# Shaping a minibinder against a putative gamma-glutamylcyclotransferase

A tryptophan on a helix of a putative gamma-glutamylcyclotransferase from Rhodospirillales marks the site explored here, with alanines and other aromatic residues nearby. A helical minibinder of 91 residues is modelled against it.

Target sequence: MLLFAYGTLLDPDVRSIVLGRPSPDGEGRPALLRGYRRVAVVGEAFPALAEDPAGTVAGRLFPLRNDFERQRVQFFEGYAQTLVESVVECSVAGPVPAFACLGSAGLVLGGEGWDFASWVEAHKPTYLSATAAWMAAWETGLVERALDNWAAHGRGLAQSAAL

Starting binder: MSEIKKEVKKKLEILKEKLEEMGIPKKDYSEFIKDVVNNDDLDEEFLEYIGVTLDVLIHAIEPSKNDPDVREILKRRIVRIMKNMRKQIKK

Co-folded model of the target and the binder:
């Protein structure tokens, strides 16, 4: 299983906290997601993807070692964005399936792009602390059950709001 | 009232107290609490989902964070979660 990171999960410290293990940049590969552009979210430090048929999003593919790690990523993304499988252009392997946080229902999208280096300078220390606090609520039995419900309800909710 | 709903109501009271301590305005959580308490058609599976979610929210607030910027990030996440759950309840 592969994760396509395009936002805060590009950061190895955030990604390692979310996965519950070290996840160095060296295990990732450059990749492109077609049909979207990465944009700022009004009032938030994290980005979202806006649909754009002519657009591409530069990001990286990282391994998810098992379905438990996919569930941790969904818990991290939770109620803001839905983790779905999509086709991503890997720099080495060409088109591959990968999980990505797509959808922006309930978010107010800015007009400007989102810049990772700027986020590292301005937001990373606070965001990392908030991520650690949020992921500390992870309990394998309880969170696994919540993730199944969140994924099912989140997808239904995003579809209902899509018009 | 089912035993699961009684437990959910207890967790809602705990969450309400913590949201007040964080300074979250009543308008951001009162309708969520009302929608859960007053809806007699929620099945046990969905009530269990609500209960687990409340445990996550309560635990994410604890232990107290003294960083105002971290606290604001968590406030926005919690408010967003409650708003999204309200939409699910209405389905």
């Amino acid at each position: 299983m592969l994760l396509f990171a395009y936002g805060t999960l590009l950061d190895p410290d955030v990604r390692s906290i979310v996965l519950g293990r070290p996840s160095p940049d060296g295990e990732g590969r450059p990749a492109l997601l077609r049909g979207y552009r990465r944009v700022a979210v009004v009032g938030e430090a994290f980005p979202a993807l806006a649909e754009d048929p002519a657009g591409t999003v530069a990001g990286r593919l990282f391994p998810l070692r098992n379905d438990f790690e996919r569930q941790r990523v969904q818990f991290f993304e939770g109620y803001a964005q839905t983790l779905v499988e999509s086709v991503v252009e890997c720099s080495v392997a060409g088109p591959v399936p990968a999980f990505a946080c797509l959808g922006s229902a309930g978010l107010v999208l800015g007009g400007e792009g989102w810049d990772f280096a700027s986020w590292v300078e301005a937001h990373k220390p606070t965001y990392l602390s908030a991520t650690a606090a949020w992921m500390a609520a992870w309990e394998t039995g309880l969170v696994e059950r919540a993730l199944d419900n969140w994924a099912a309800h989140g997808r239904g909710l995003a579809q209902s709001a899509a018009l | 009232m089912s035993e699961i709903k009684k437990e959910v109501k207890k967790k809602l009271e705990i969450l309400k107290e913590k949201l007040e301590e964080m300074g979250i305005p009543k308008k951001d959580y009162s309708e969520f609490i009302k929608d859960v308490v007053n809806n007699d058609d929620l099945d046990e599976e969905f009530l269990e989902y609500i209960g687990v979610t409340l445990d996550v929210l309560i635990h994410a607030i604890e232990p107290s964070k003294n960083d105002p910027d971290v606290r604001e990030i968590l406030k926005r996440r919690i408010v967003r979660i409650m708003k999204n759950m309200r939409k699910q309840i209405k389905k």

All structures and binding outcomes here are computed predictions, and none has been tested by experiment. Each variant is made from the baseline, the best design so far, and compared with it. Mutated residues belong to the binder, and the residues they touch belong to the target.

## 1. Phe46 to Leu and Ile81 to Thr

Phe46, in binder helix 3, rests on His153, while Ile81, in helix 4, lies against Tyr79 and Trp134. What follows when both shrink?

The variant is a better predicted binder and becomes the baseline. Leu46 has no steady contact, and Thr81 only grazes the aromatic pair. The binder shifts, forming salt bridges from its Glu7 and Lys11 to the target's Arg145 and Asp148. This repositioning may explain the gain, but neither mutation can be credited alone.

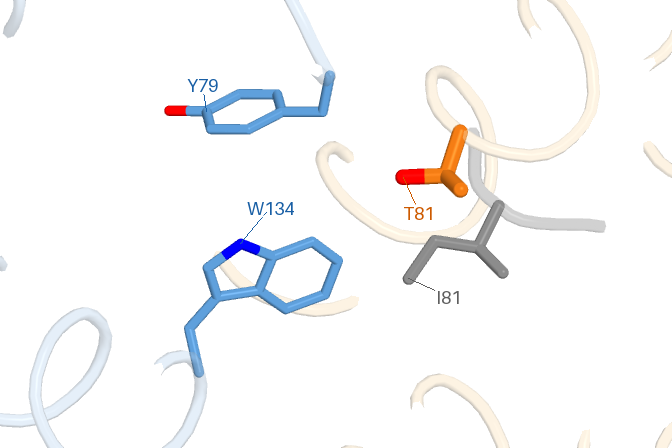
Ile81 to Thr beside Tyr79 and Trp134, with the old side chain gray, the new one orange and target residues blue. Here and below, any dashes link polar atoms that lie close in one sampled model; some don't hold up in repeat predictions, and the text doesn't count them.

## 2. Val70 to Gln

Val70, in helix 4, sits against Ala130. How does a longer, polar side chain fare?

Predicted affinity is much lower. Gln70 keeps that contact and hydrogen-bonds to Ser129, but binder Arg80 loses the target's Leu107. The extra length probably disturbs a close fit by more than hydrogen bonds can repay.

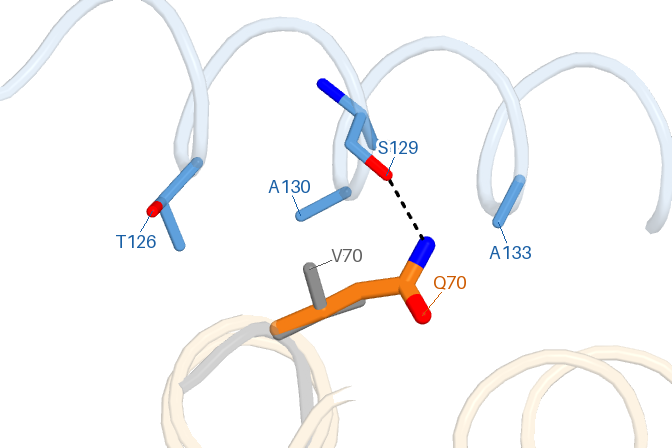
Val70 to Gln near the target's Ser129 and Ala130.

## 3. Ile4 to Met

Ile4, in helix 1, just brushes Arg145. Does a more flexible side chain matter?

Predicted affinity is about the same, and the baseline stays. Met4 is equally peripheral, which likely explains the tolerance.

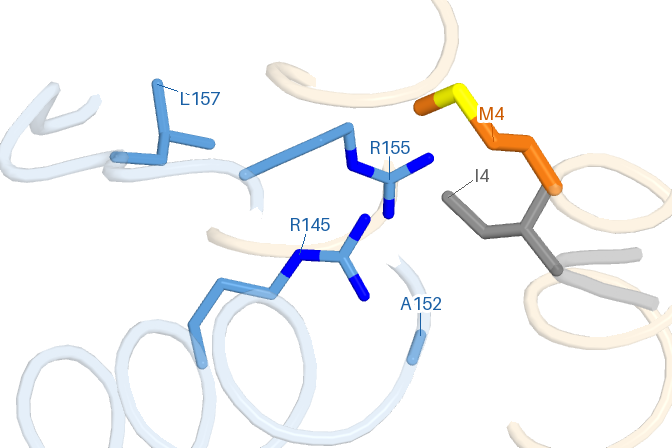
Ile4 to Met near the target's Arg145.

## 4. Val70 to Phe

Val70 again has Ala130 as its partner. What if the replacement is large but hydrophobic?

This is a much poorer predicted binder. No reliable binding arrangement emerges, so there are no new contacts to read. With both Gln and Phe failing, limited room seems the likeliest cause.

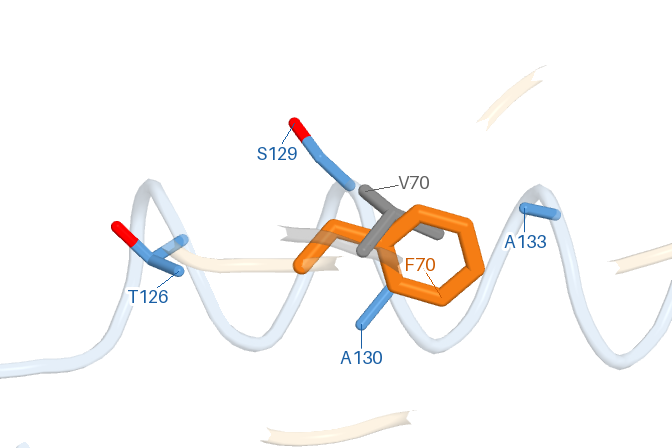
Val70 to Phe near the target's Ala130 and Ala133.

## 5. Glu45 to Asp, Ile73 to Thr and Arg77 to Lys

Glu45 has no steady partner. In helix 4, Ile73 covers Thr126 and Ala130, while Arg77 hydrogen-bonds to Tyr79 and Thr131 and lies against Tyr79 and Trp134. How do shorter side chains compare?

Predicted affinity falls sharply. Asp45 stays free, Thr73 retains only Ala130, and Lys77 only Trp134. Thinner packing and the lost hydrogen bonds plausibly both contribute, though their effects cannot be separated.

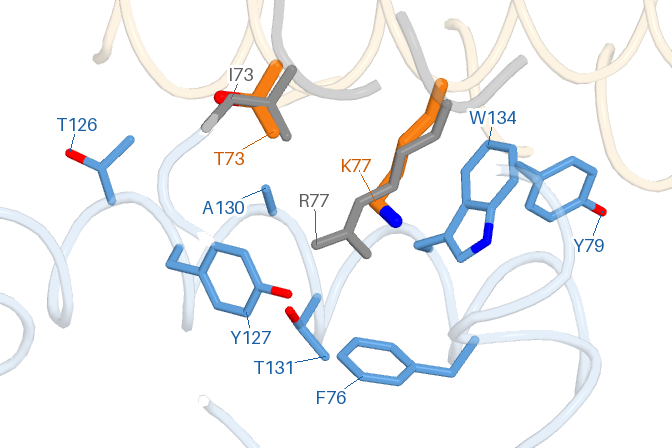
Arg77 to Lys and Ile73 to Thr among the target's Tyr79, Thr126, Ala130, Thr131 and Trp134.

## 6. Arg76 to Ala

Arg76, in helix 4, forms a salt bridge with the target's Glu44, a loop residue. What does trimming it do?

The result is a poorer predicted binder. Ala76 makes no lasting contact, and since this is the only mutation, the lost charge pair and its packing are the likely cause.

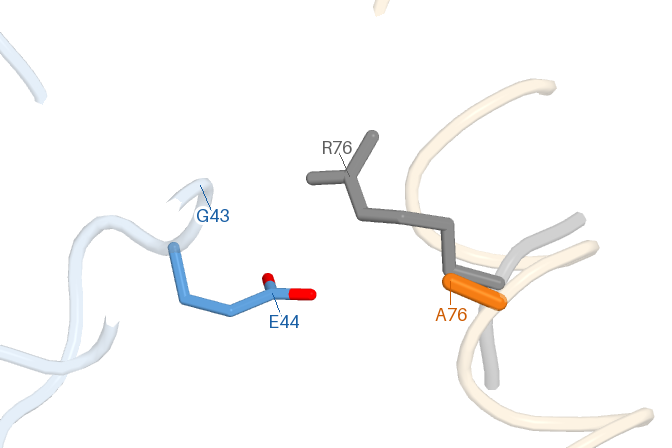
Arg76 to Ala beside the target's Glu44.

## 7. Glu3 to Asn and Glu7 to Ala

In helix 1, Glu3 skims Arg155, and Glu7 pairs with Arg145 while lying near the like-charged Asp148. What happens without these acids?

Predicted affinity hardly moves, and the baseline stands. Neither replacement holds a contact. Losing an attraction and a repulsion together may roughly cancel.

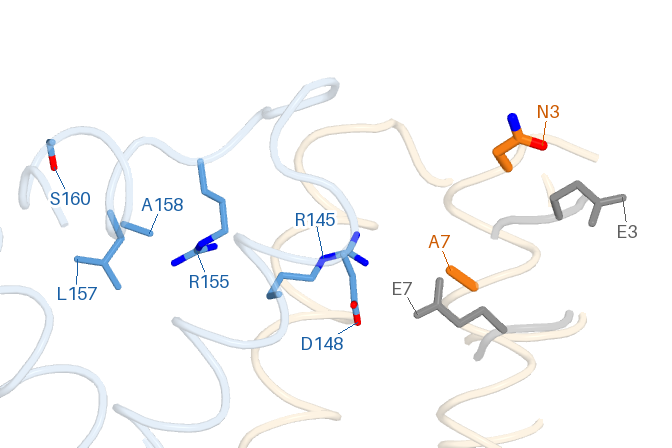
Glu7 to Ala and Glu3 to Asn near the target's Arg145, Asp148 and Arg155.

## 8. Leu74 to Tyr

Leu74, in helix 4, nestles against Ala130 and Trp134. What does an aromatic ring do here?

It gives a much poorer predicted binder. Tyr74 adds contact with Ala133 and hydrogen bonds to the backbone of Ala130 and Trp134, yet binder Arg80 loses the target's Leu107. As at position 70, bulk probably unsettles the fit of helix 4.

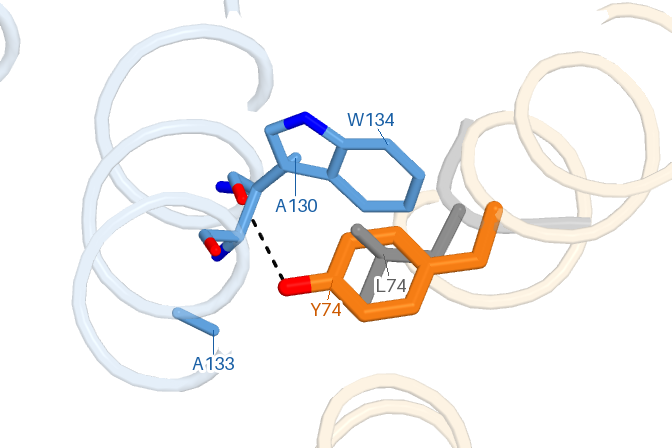
Leu74 to Tyr against the target's Ala130, Ala133 and Trp134.

## 9. Asp69 to Ala and Arg80 to Tyr

Both lie in helix 4. Asp69 grazes Thr126, while Arg80 touches Tyr79 and Leu107 and forms a salt bridge with the target's Glu44. How does removing both charges play out?

Predicted affinity is essentially unchanged, so the baseline remains. Ala69 stays marginal. Tyr80 keeps the same partners and hydrogen-bonds to Glu44, which may substitute for the salt bridge.

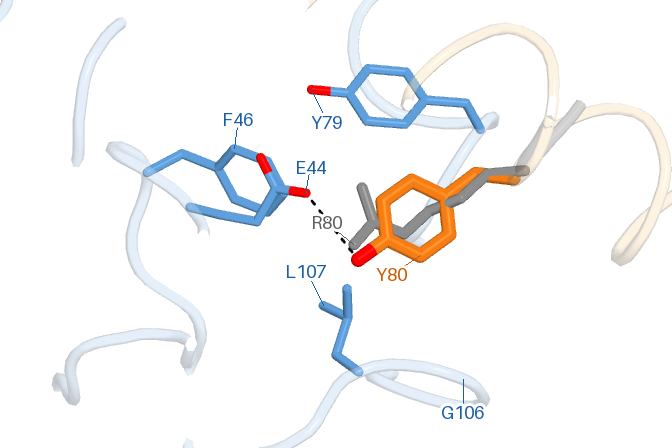
Arg80 to Tyr among the target's Glu44, Tyr79 and Leu107.

## 10. Glu44 to Arg

The binder's own Glu44, in helix 3, pairs with Arg155. What does reversing its charge do?

The variant is a comparable predicted binder and is not kept. Arg44 now sits near a like charge, and binder Arg77 loses its hydrogen bond to Thr131, while binder Leu74 gains Ala133. These contacts do not readily explain the tolerance.

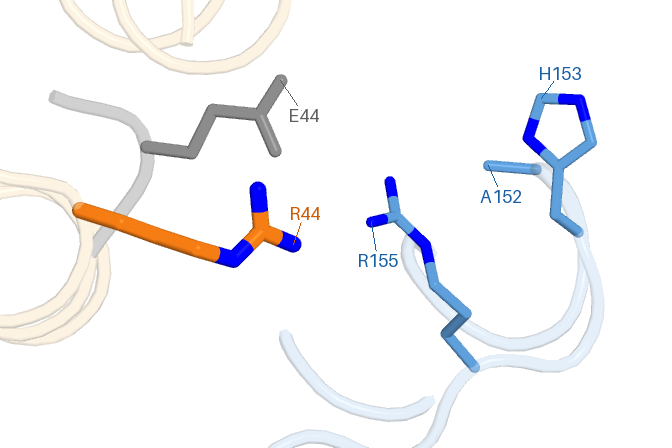
Binder Glu44 to Arg near the target's Arg155.

## 11. Arg80 to Leu

Arg80 spans the target's Glu44, Tyr79 and Leu107. How does a purely hydrophobic residue serve?

Predicted affinity is lower. Leu80 touches only Tyr79, and binder Pro63, Arg76 and Asn84 also lose contacts. Given the tolerance for Tyr, this position seems to need reach and a polar tip more than a positive charge.

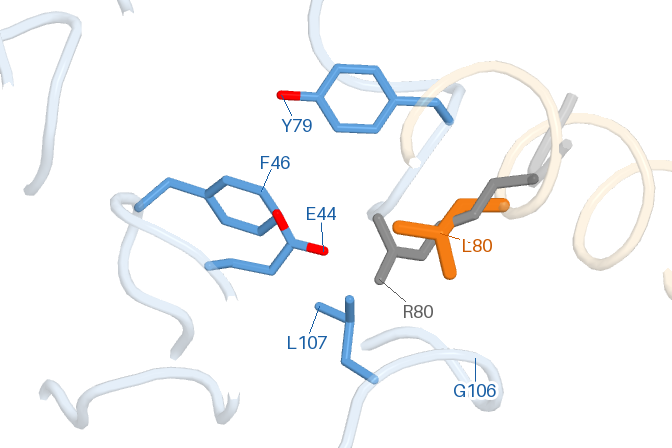
Arg80 to Leu among the target's Glu44, Tyr79 and Leu107.

## 12. Glu3 to Leu

Glu3 makes only glancing contact with Arg155. Does a nonpolar residue change anything?

Predicted affinity holds level, as does the baseline. Leu3 finds no steady partner, suggesting that this position contributes little.

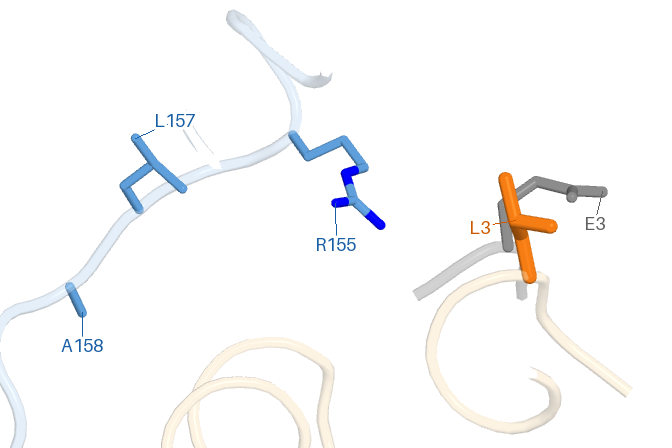
Glu3 to Leu near the target's Arg155.

## 13. Glu3 to Asp, Lys11 to Glu and Arg77 to Val

Glu3 brushes Arg155, Lys11 pairs with Asp148, and Arg77 engages Tyr79, Thr131 and Trp134. What is the combined effect?

This variant is a poorer predicted binder. Asp3 and Glu11 have no stable contacts, and Val77 touches the aromatic rings without hydrogen bonding. The binder shifts and finds other salt bridges, which apparently do not compensate. No single mutation can be blamed.

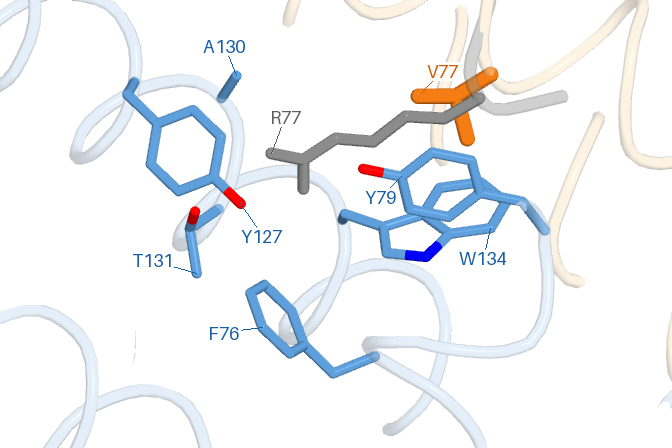
Arg77 to Val near the target's Tyr79, Thr131 and Trp134.

## 14. Glu7 to Trp and Arg76 to Glu

Glu7 pairs with Arg145, and Arg76 with the target's Glu44. How does an added ring fare alongside a reversed charge?

Predicted affinity is far lower. Trp7 leans on Arg145, while Glu76 faces another acid. Since merely trimming Arg76 hurts, repulsion is a reasonable suspect, although Trp7 may contribute.

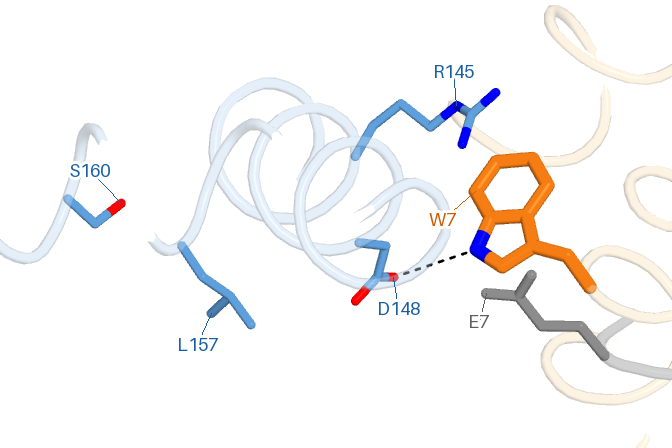
Glu7 to Trp near the target's Arg145 and Asp148.

## 15. Val52 to Phe

Val52, in helix 3, contacts Arg145. What does a larger hydrophobic residue do here?

Predicted affinity is higher, and this variant becomes the baseline. Phe52 spreads across Trp138, Gly141, Leu142 and Arg145. Glycine has no side chain, so it probably leaves a hollow for the ring. The gain comes even though binder Glu7 and Lys11 lose their salt bridges, and it may be helped by binder Asp55 no longer lying near Asp148.

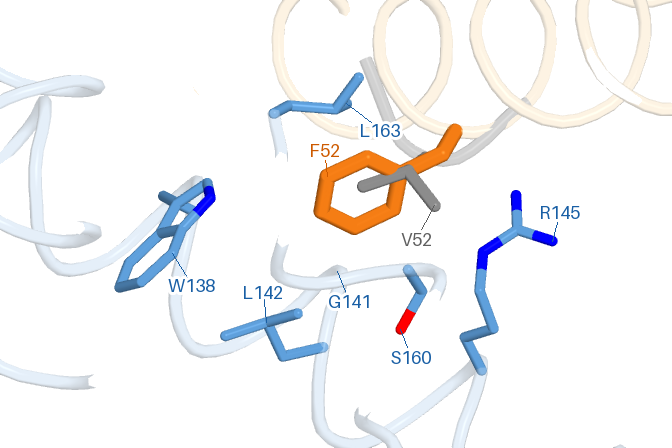
Val52 to Phe against the target's Trp138, Gly141, Leu142 and Arg145.

## 16. Glu7 to Ile, Glu48 to Asp and Tyr49 to Glu

Glu7 now lacks a steady partner. In helix 3, Glu48 pairs with Arg145 and Tyr49 rests on Leu163. Where do these mutations lead?

They yield a better predicted binder, and all are carried forward. Asp48 and Glu49 both form salt bridges with Arg145, Ile7 meets Asp148, and binder Lys11 pairs with Asp148 again. Improved charge matching is a plausible reason, though binder Asp55 returns near Asp148 and the credit belongs to the set.

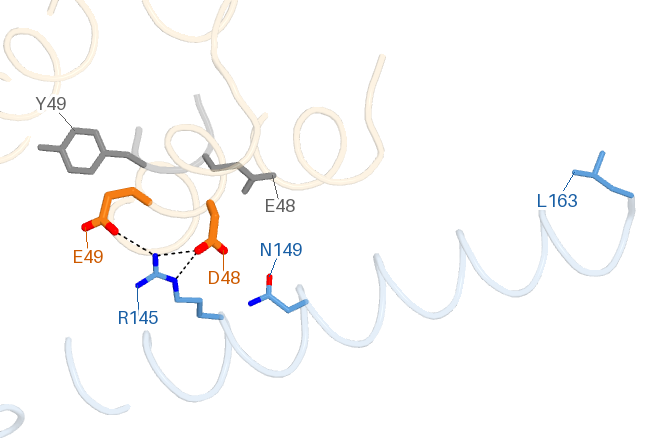
Glu48 to Asp and Tyr49 to Glu near the target's Arg145 and Leu163.

## 17. Leu57 to Met

Leu57, in helix 3, lies against Trp134. How does an unbranched side chain compare?

Predicted affinity is similar, and Leu stays. Met57 keeps the contact, presumably because its size and hydrophobicity are alike. New contacts from binder Phe52 to Phe75 and from binder Ile78 to Trp134 bring no clear benefit.

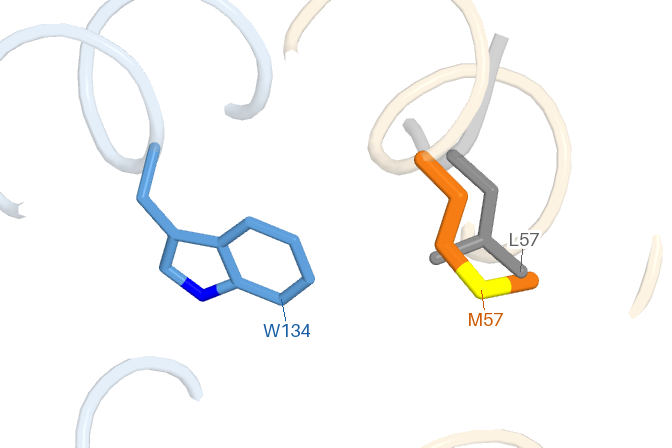
Leu57 to Met beside the target's Trp134.

## What the predictions favor

The best design is variant 16, a far better predicted binder than the start, with a confidently modelled interface. It carries Glu7 to Ile, Phe46 to Leu, Glu48 to Asp, Tyr49 to Glu, Val52 to Phe and Ile81 to Thr.

Final binder: MSEIKKIVKKKLEILKEKLEEMGIPKKDYSEFIKDVVNNDDLDEELLDEIGFTLDVLIHAIEPSKNDPDVREILKRRIVRTMKNMRKQIKK

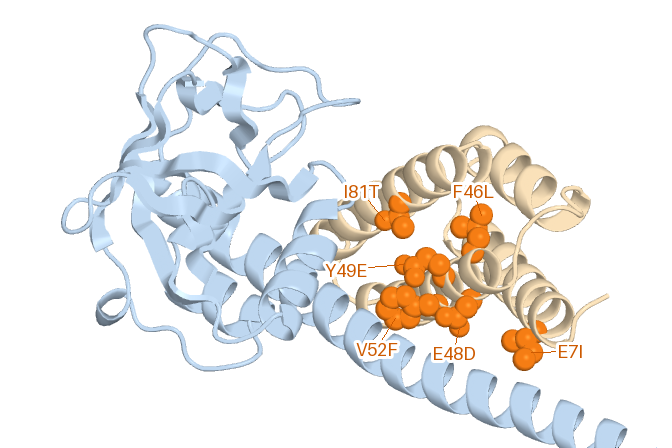
The final complex, with the target pale blue, the binder pale orange and side chains that differ from the start as orange spheres.

Binder helices 3 and 4 carry most of the interface. Against the target's Ala130 and Trp134, the predictions favor modest aliphatic side chains: Val70, Ile73, Leu74, and Leu or Met at 57. An aromatic ring suits position 52, over the target's Gly141 and beside its Trp138.

Around this core, they favor Arg76 and a long, polar-tipped residue at 80 facing the target's Glu44. Changes made in combination also support Arg77 by the target's Tyr79 and Thr131, acids at 48 and 49 by its Arg145, and Lys11 by its Asp148. Binder positions 3, 4 and 44 appear forgiving.

Avoid enlarging binder positions 70 or 74, even to add hydrogen bonds, and avoid stripping the polar groups from 76, 77 or 80.